The antibody Fv studied here covered a patch of the Campylobacterales toxin HicA comprising a β-strand, its adjoining loop and one face of a helix. All structures and binding outcomes were predicted by computation, and none was measured.

Target sequence: MASKDKLLKRIQNNPKAVSFADLQKLLEYNGFVLDRVKGSHHTFYKGDITFTIPYRKPVKEIYVKIALKFIQGDNQ

Starting design: VH: EVQLQQSGPELVKPGASVKMSCKASGYTFTFWKIHWVKQKPGQGLEWIGFIRILDGITKYNEKFKGKATLTSDKSSSTAYMELSSLTSKDSAVYYCARAYSAIGGLAYWGQGTTLTVSS VL: DVLMTQTPLSLPVSLGDQASISCRSSQSVLDKNGNNYLEWYLQKPGQSPKLLIYKASNRLSGVPDRFSGSGSGTDFTLKISRVEAEDLGVYYCFQNLNWTGTFGGGTKLEIK

Structure prediction before any mutation:
Amino acid sequence: MASKDKLLKRIQNNPKAVSFADLQKLLEYNGFVLDRVKGSHHTFYKGDITFTIPYRKPVKEIYVKIALKFIQGDNQ
Amino acid sequence: EVQLQQSGPELVKPGASVKMSCKASGYTFTFWKIHWVKQKPGQGLEWIGFIRILDGITKYNEKFKGKATLTSDKSSSTAYMELSSLTSKDSAVYYCARAYSAIGGLAYWGQGTTLTVSS
Amino acid sequence: DVLMTQTPLSLPVSLGDQASISCRSSQSVLDKNGNNYLEWYLQKPGQSPKLLIYKASNRLSGVPDRFSGSGSGTDFTLKISRVEAEDLGVYYCFQNLNWTGTFGGGTKLEIK
């Protein structure tokens, strides 16, 4: 199992306990680019999607779930 | 439930400007670009440009630079397009649209705003 | 500037026929990750365009499976396996690689 598949599975299984570093890796594995950082706010983009994730330890679950929706497809 | 509601039809004289609106609902407005598309009567579609709502970055089709200005208001979830120095060539239906996914596919369209420029 | 050329401009058919519409771009619309930034739309009279196909071959949810998209790079085809009356209208291809979009000129699918 590739390391990015293991990361995705780990995040899906426990979205309340996700580090910012792991979420950033997941986003980057899926083609998102970190565009800018302003304070704790990290803005990522891929094509038509841009969104900001506040740095936090752990990342708030809502942002993890949003990232998963973008990665797994919008047709859910 | 994603919806784009556009402002009503406009009848204007040559030389004037017009500003039309596209009100978004059913999604987080700041996460997406809003695209604008022109269609003259009986003719094809022309892409005008987009605005990236989060930071206001715009891109324009070269044909529309200086003609169209794209803006937005985050608090009202509304995107705007202003057309300046109107001529009869600007008479058309104008659509706003949002992509289906990160890599495109304009799945969500407004109903269109009809602009008629006549003397 | 990426130019999009659709052929034919008009495609008369009988109901039940297969229809094939070609779209050619002046530059490749394939990105380094293997995604073709090519879409197909249907516009019926008096309506907004409707997305049928994105990424060259992916049907949007709710689009009948008689629609299929194929091709890569610069040459793309939309096929309709058995044309129904609801399929009549104008079809457009669209590219949006590199932050700018271009529609093709349209193909009118009509009864002969």
């Amino acid at each position: 199992m590739a390391s990015k598949d293991k990361l995705l599975k780990r995040i899906q299984n426990n979205p309340k306990a996700v580090s910012f570093a792991d979420l950033q890796k997941l986003l980057e594995y899926n083609g998102f680019v970190l565009d800018r950082v302003k304070g704790s706010h990290h803005t990522f983009y891929k094509g038509d999607i841009t969104f900001t994730i506040p740095y936090r330890k752990p990342v708030k679950e809502i942002y993890v779930k949003i990232a998963l929706k973008f990665i797994q497809g919008d047709n859910q | 439930e994603v919806q784009l509601q556009q402002s009503g039809p406009e009848l204007v004289k040559p030389g004037a400007s017009v500003k039309m609106s596209c009100k978004a609902s059913g999604y987080t407005f700041t996460f997406w670009k809003i695209h604008w598309v022109k269609q003259k009567p009986g003719q094809g579609l022309e892409w005008i440009g987009f605005i990236r709502i989060l930071d206001g970055i715009t891109k324009y089709n070269e044909k529309f630079k200086g003609k169209a200005t794209l803006t937005s208001d985050k608090s009202s979830s509304t995107a705007y397009m202003e057309l300046s120095s109107l001529t009869s060539k600007d008479s058309a239906v104008y659509y706003c649209a949002r992509a289906y996914s990160a890599i495109g596919g304009l799945a969500y369209w407004g109903q269109g705003t009809t602009l008629t420029v006549s003397s | 500037d990426v130019l999009m050329t659709q052929t034919p401009l008009s495609l008369p058919v009988s109901l039940g026929d297969q229809a094939s519409i070609s779209c050619r771009s002046s530059q490749s619309v394939l990105d380094k990750n293997g995604n073709n930034y090519l879409e197909w739309y249907l516009q019926k009279p008096g309506q907004s365009p409707k997305l049928l196909i994105y990424k060259a071959s992916n049907r949007l949810s709710g689009v009948p499976d008689r629609f299929s998209g194929s091709g890569s790079g610069t040459d793309f085809t939309l096929k309709i396996s058995r044309v129904e009356a609801e399929d009549l209208g104008v079809y457009y291809c669209f590219q949006n690689l590199n932050w700018t979009g271009t529609f093709g000129g349209g193909t009118k699918l009509e009864i002969k």

Residues were numbered sequentially along each chain. Each variant was built on and compared with the incumbent, the best design so far.

## Heavy-chain Asp55 and Ser101

Heavy-chain Asp55 to Trp was paired with Ser101 to Ile. The aspartate had formed a salt bridge with target Arg36, near Asp35, while the serine grazed target Asp48, Ile49 and Asp74. This variant was predicted to underperform the incumbent. It could not be placed confidently, perhaps because the salt bridge was forfeited.

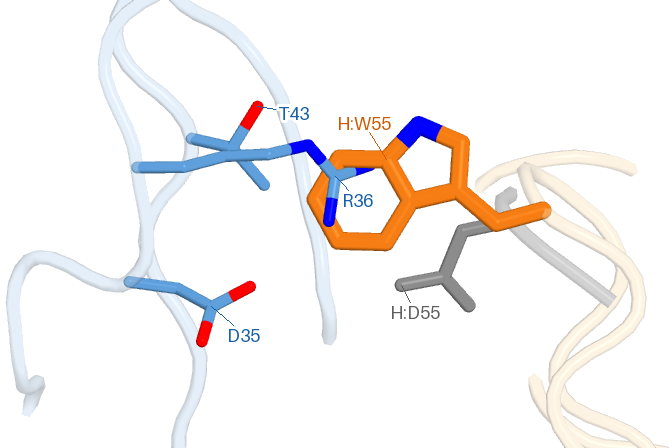
Heavy-chain Asp55 to Trp overlaid on the earlier pose near target Asp35, Arg36 and Thr43, with the old side chain gray, the new orange and the target blue. These views use one predicted model apiece and draw its polar contacts as dashes; the text counts only contacts that most of the models share.

## Heavy-chain Phe31 and Asp55

Heavy-chain Phe31 to Glu accompanied Asp55 to Tyr, again replacing target Arg36's partner. Phe31 had packed against target Phe51, Ile66 and Phe70. In silico, affinity declined, and no reliable pose emerged. A charge probably suited that hydrophobic patch poorly, though either mutation could have been responsible.

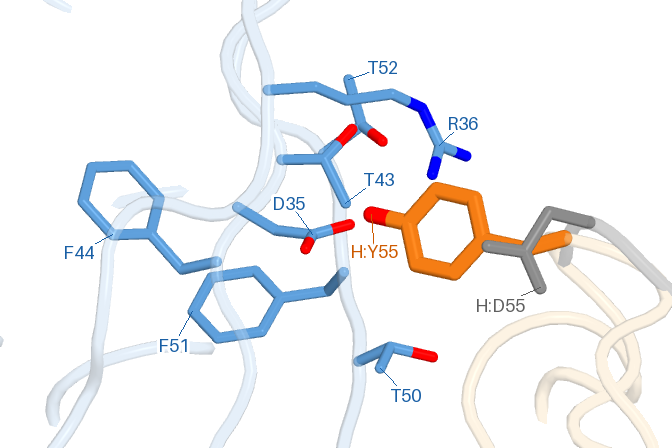
Heavy-chain Asp55 to Tyr overlaid on the earlier pose near target Asp35, Arg36 and Thr50.

## Heavy-chain Arg52 and Ser101

Heavy-chain Arg52 to Asp was combined with Ser101 to Val, at the lightly contacting serine. Arg52 had bridged to target Asp35 and packed on Thr50, close to Arg36. Relative to the incumbent, the variant was predicted to bind worse. Its placement was uncertain, but charge reversal may have repelled target Asp35.

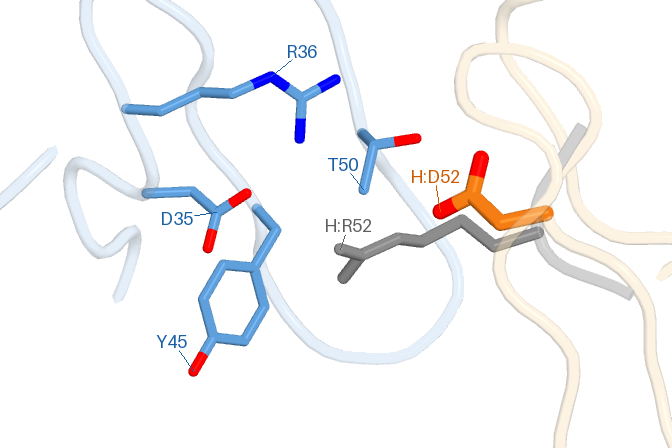
Heavy-chain Arg52 to Asp overlaid on the earlier pose near target Asp35, Arg36 and Thr50.

## Heavy-chain Arg52 and Ser101 again

Heavy-chain Arg52 to Asp, removing the same salt bridge, was next joined by Ser101 to Tyr. With both made, the binder was expected to bind worse. The pose was again unresolved, and suspicion fell on the shared mutation at position 52.

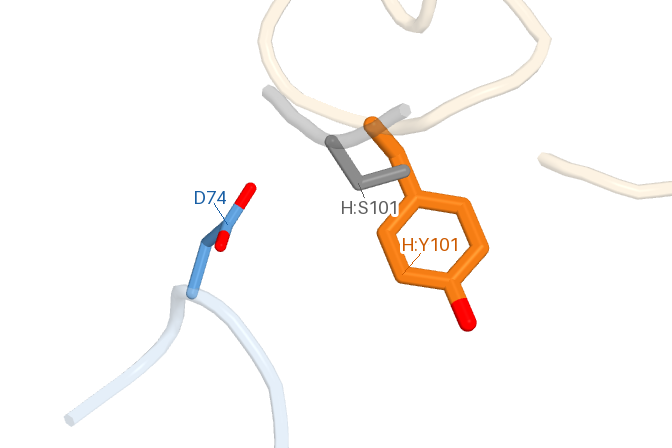
Heavy-chain Ser101 to Tyr overlaid on the earlier pose near target Asp74.

## Heavy-chain Leu54

Heavy-chain Leu54 to Phe replaced a side chain resting on target Thr43. Predicted binding strength shrank. No dependable pose was found; the ring may have been too bulky for this polar surface.

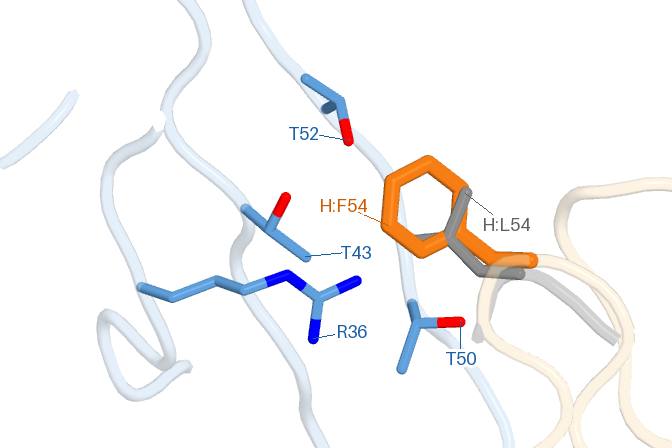
Heavy-chain Leu54 to Phe overlaid on the earlier pose near target Arg36, Thr43 and Thr50.

## Heavy-chain Ala99

Heavy-chain Ala99 to Asp altered a residue packed against target Asp48. The variant underperformed the incumbent in predicted binding. It lacked a trustworthy pose, plausibly because two carboxylates were forced together.

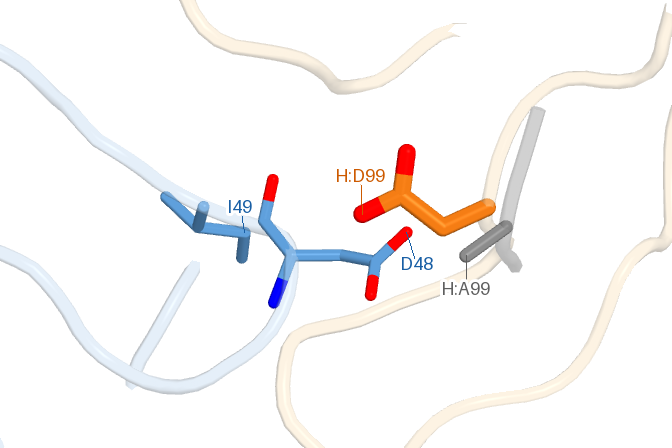
Heavy-chain Ala99 to Asp overlaid on the earlier pose near target Asp48 and Ile49.

## Light-chain Trp99

Light-chain Trp99 to Arg replaced a ring that only brushed target Tyr45. Computed affinity improved, and the variant became the incumbent. The arginine made no steady target contact, leaving the gain unexplained.

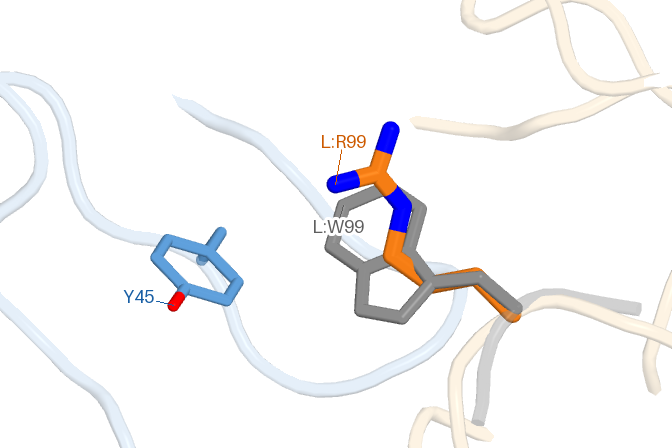
Light-chain Trp99 to Arg near target Tyr45.

## Heavy-chain Thr28 and Leu54

Heavy-chain Thr28 to Ile was paired with Leu54 to Asp. The threonine had no lasting target contact, and the leucine now lay against target Thr50. The variant was predicted to bind better than the incumbent, and both mutations were kept.

Ile28 made no steady contact either. Asp54 kept the packing, adding a salt bridge to target Arg36 and a hydrogen bond to Tyr45. These plausibly outweighed the loss of heavy-chain Arg52's bridge to target Asp35, although neither mutation was tested alone.

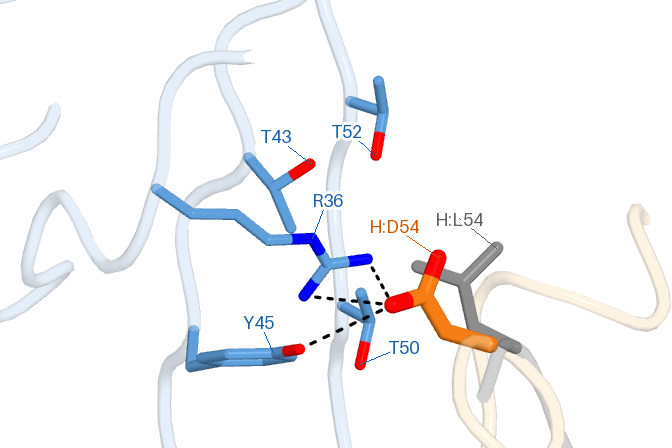
Heavy-chain Leu54 to Asp near target Arg36, Tyr45 and Thr50.

## Heavy-chain Phe31 and Tyr100

Heavy-chain Phe31 to Ser accompanied Tyr100 to Glu. Phe31 had packed on target Thr50, Phe51 and Phe70, while Tyr100 skimmed target Asp74 and Gln76. With these mutations, weaker binding was expected. Ser31 hydrogen-bonded to target Thr50's backbone but packed only on Phe70, and Glu100 held no contact. Reduced hydrophobic burial was a likely cause.

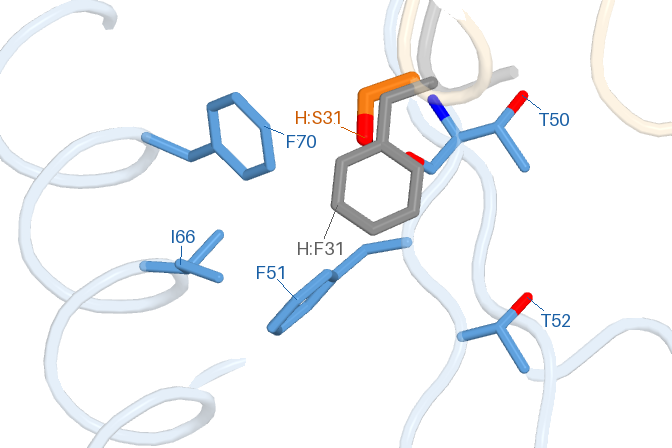
Heavy-chain Phe31 to Ser near target Thr50, Phe51 and Phe70.

## Heavy-chain Phe31 and Ser101

Heavy-chain Phe31 to Tyr, on the same hydrophobic patch, was combined with Ser101 to Tyr, where serine now touched target Asp74. Modelled binding strength grew, and both were carried forward.

Tyr31 retained the phenylalanine's contacts and regained target Ile66, which the preceding incumbent had lost. Tyr101 merely grazed target Asp48, Gly73 and Asn75. Fuller coverage of the patch may have helped, but the contributions were not separated.

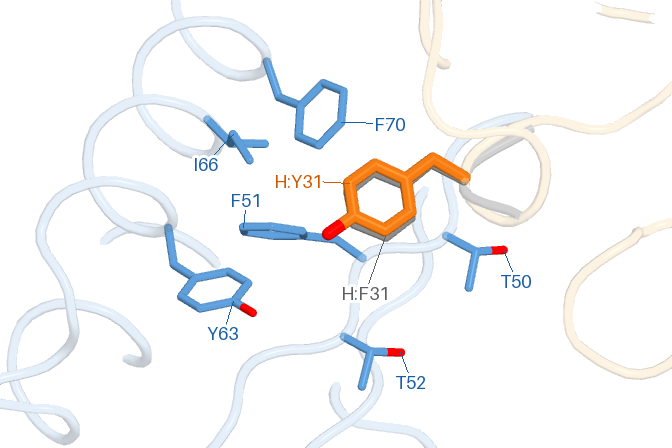
Heavy-chain Phe31 to Tyr near target Phe51, Ile66 and Phe70.

## Heavy-chain Asp55 and Arg98

Heavy-chain Asp55 to Gly and Arg98 to Ile replaced residues hydrogen-bonded, respectively, to target Tyr45 and the backbone of Asn75. The variant was predicted to fall far short of the incumbent. No convincing pose remained, possibly because neither replacement side chain could form hydrogen bonds.

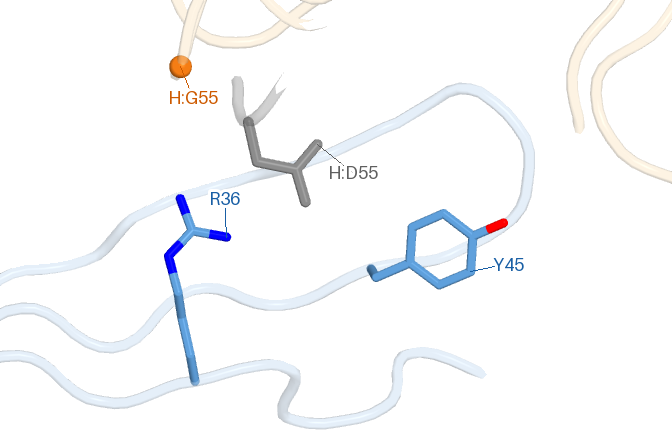
Heavy-chain Asp55 to Gly near target Arg36 and Tyr45.

## Heavy-chain Tyr100

Heavy-chain Tyr100 to Phe changed a residue now packed on target Asn75 and Gln76, its backbone hydrogen-bonded to Asn75. In silico, affinity was about on par with the incumbent, which was retained. Phe100 had no persistent contacts, suggesting that these contributed little.

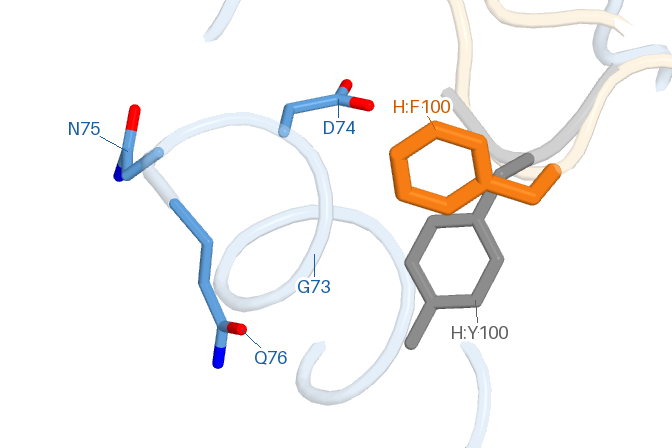
Heavy-chain Tyr100 to Phe near target Asn75 and Gln76.

## Heavy-chain Arg52 and Ala102

Heavy-chain Arg52 to Gln accompanied Ala102 to Gly. Arg52 had rested on target Tyr45, and Ala102 on target Lys46 and Ile49. Relative to the incumbent, the variant was predicted to bind far worse.

Gln52 hydrogen-bonded to target Thr50, while Gly102 kept only its backbone bond to target Asp48. Heavy-chain Asp54 and Asp55 both released target Tyr45. Arginine may have organized that cluster, though the missing methyl group could also have mattered.

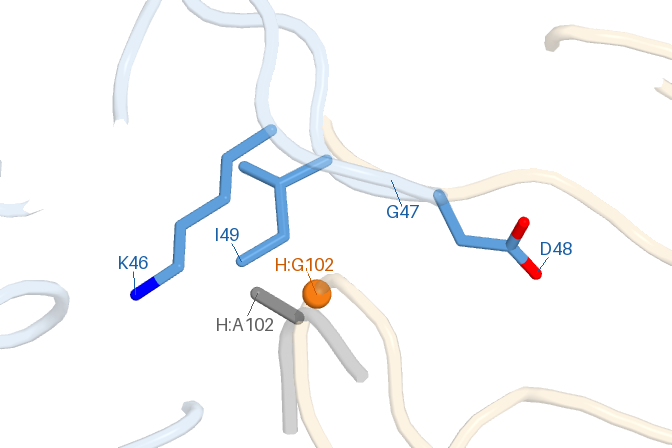
Heavy-chain Ala102 to Gly near target Lys46, Asp48 and Ile49.

## Heavy-chain Asp54 and Tyr101

Heavy-chain Asp54 to Ile was paired with Tyr101 to Leu. Asp54 had engaged target Arg36, Tyr45 and Thr50, whereas Tyr101 made only glancing contacts. Once mutated, the binder was expected to bind worse. Ile54 kept just the Thr50 packing, and Leu101 met target Gly73. New hydrogen bonds elsewhere apparently did not offset the aspartate's lost polar contacts.

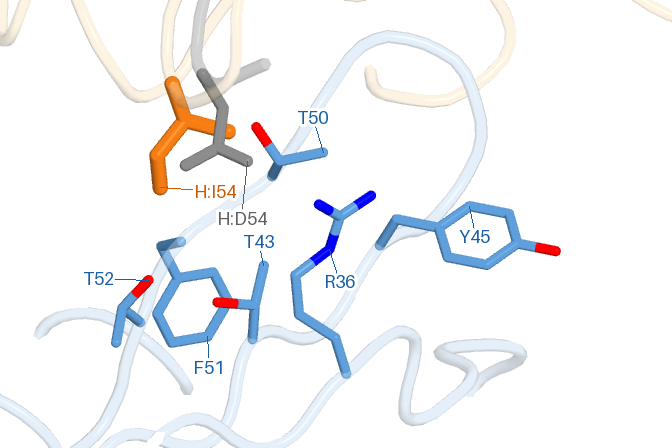
Heavy-chain Asp54 to Ile near target Arg36, Tyr45 and Thr50.

## Heavy-chain Arg98 and Tyr100

Heavy-chain Arg98 to Phe and Tyr100 to Phe altered two residues bonded to target Asn75. Predicted binding strength shrank sharply, and the pose became uncertain. Because Phe100 alone had been tolerated, losing Arg98 was the likelier cause.

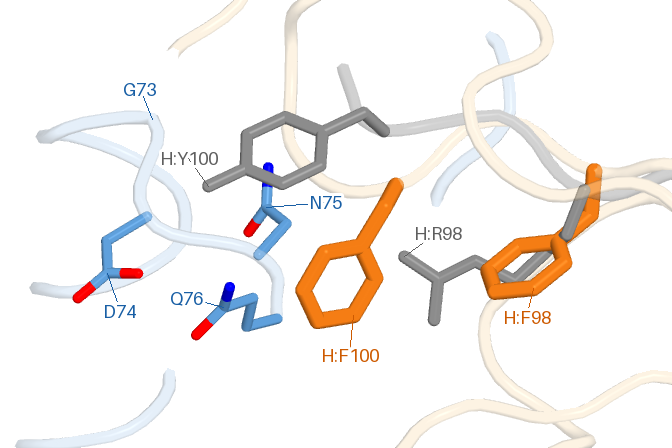
Heavy-chain Arg98 to Phe and Tyr100 to Phe overlaid on the earlier pose near target Asn75 and Gln76.

## Heavy-chain Tyr31 and Arg52

Heavy-chain Tyr31 to Val accompanied Arg52 to Met. Tyr31 had covered target Thr50, Phe51, Ile66 and Phe70, and Arg52 had lain against target Tyr45. The variant greatly underperformed the incumbent in predicted binding.

The pose shifted, with Val31 packing on target Ile49 and Phe70, and Met52 on Thr50. Heavy-chain Asp54 lost target Arg36 and Tyr45, and a new bridge from light-chain Arg99 to target Asp35 apparently could not compensate.

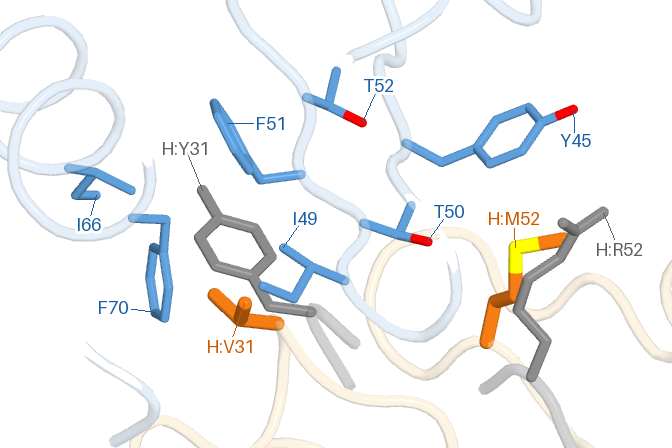
Heavy-chain Tyr31 to Val and Arg52 to Met near target Tyr45, Thr50 and Phe70.

## The design and its target

The best design combined light-chain Trp99 to Arg with heavy-chain Thr28 to Ile, Phe31 to Tyr, Leu54 to Asp and Ser101 to Tyr. It was predicted to bind far better than the starting design, through a confidently modelled interface.

Final design: VH: EVQLQQSGPELVKPGASVKMSCKASGYIFTYWKIHWVKQKPGQGLEWIGFIRIDDGITKYNEKFKGKATLTSDKSSSTAYMELSSLTSKDSAVYYCARAYYAIGGLAYWGQGTTLTVSS VL: DVLMTQTPLSLPVSLGDQASISCRSSQSVLDKNGNNYLEWYLQKPGQSPKLLIYKASNRLSGVPDRFSGSGSGTDFTLKISRVEAEDLGVYYCFQNLNRTGTFGGGTKLEIK

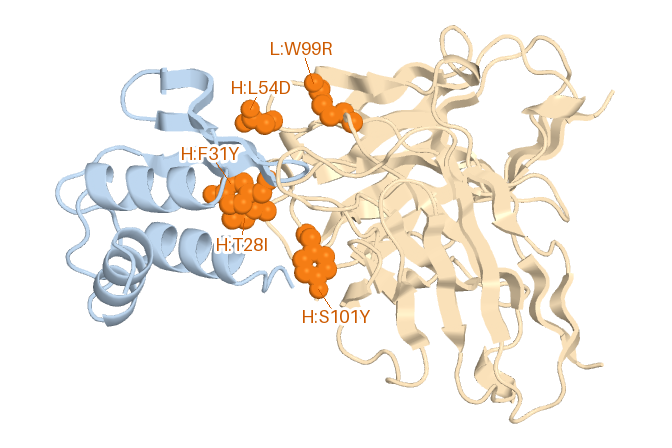
The final complex, with the target pale blue, the binder pale orange and the mutated side chains as orange spheres.

The predictions favored an interface carried by the heavy chain, although paired mutations left many individual preferences tentative. The target's Phe51, Ile66 and Phe70 suited an aromatic residue at heavy-chain position 31. Target Arg36 and Tyr45 suited heavy-chain aspartates at 54 and 55, with Arg52 alongside. Target Asp48 was held by heavy-chain Lys33 and His35, which were never varied, and by the small Ala99 and Ala102. The backbone of target Asn75 appeared to want heavy-chain Arg98, whereas position 100 accepted tyrosine or phenylalanine.

On the heavy chain, the predictions argued against small or charged residues at 31, hydrophobic residues at 54, an acid at 99 beside target Asp48, and replacing Arg52, Asp55 or Arg98.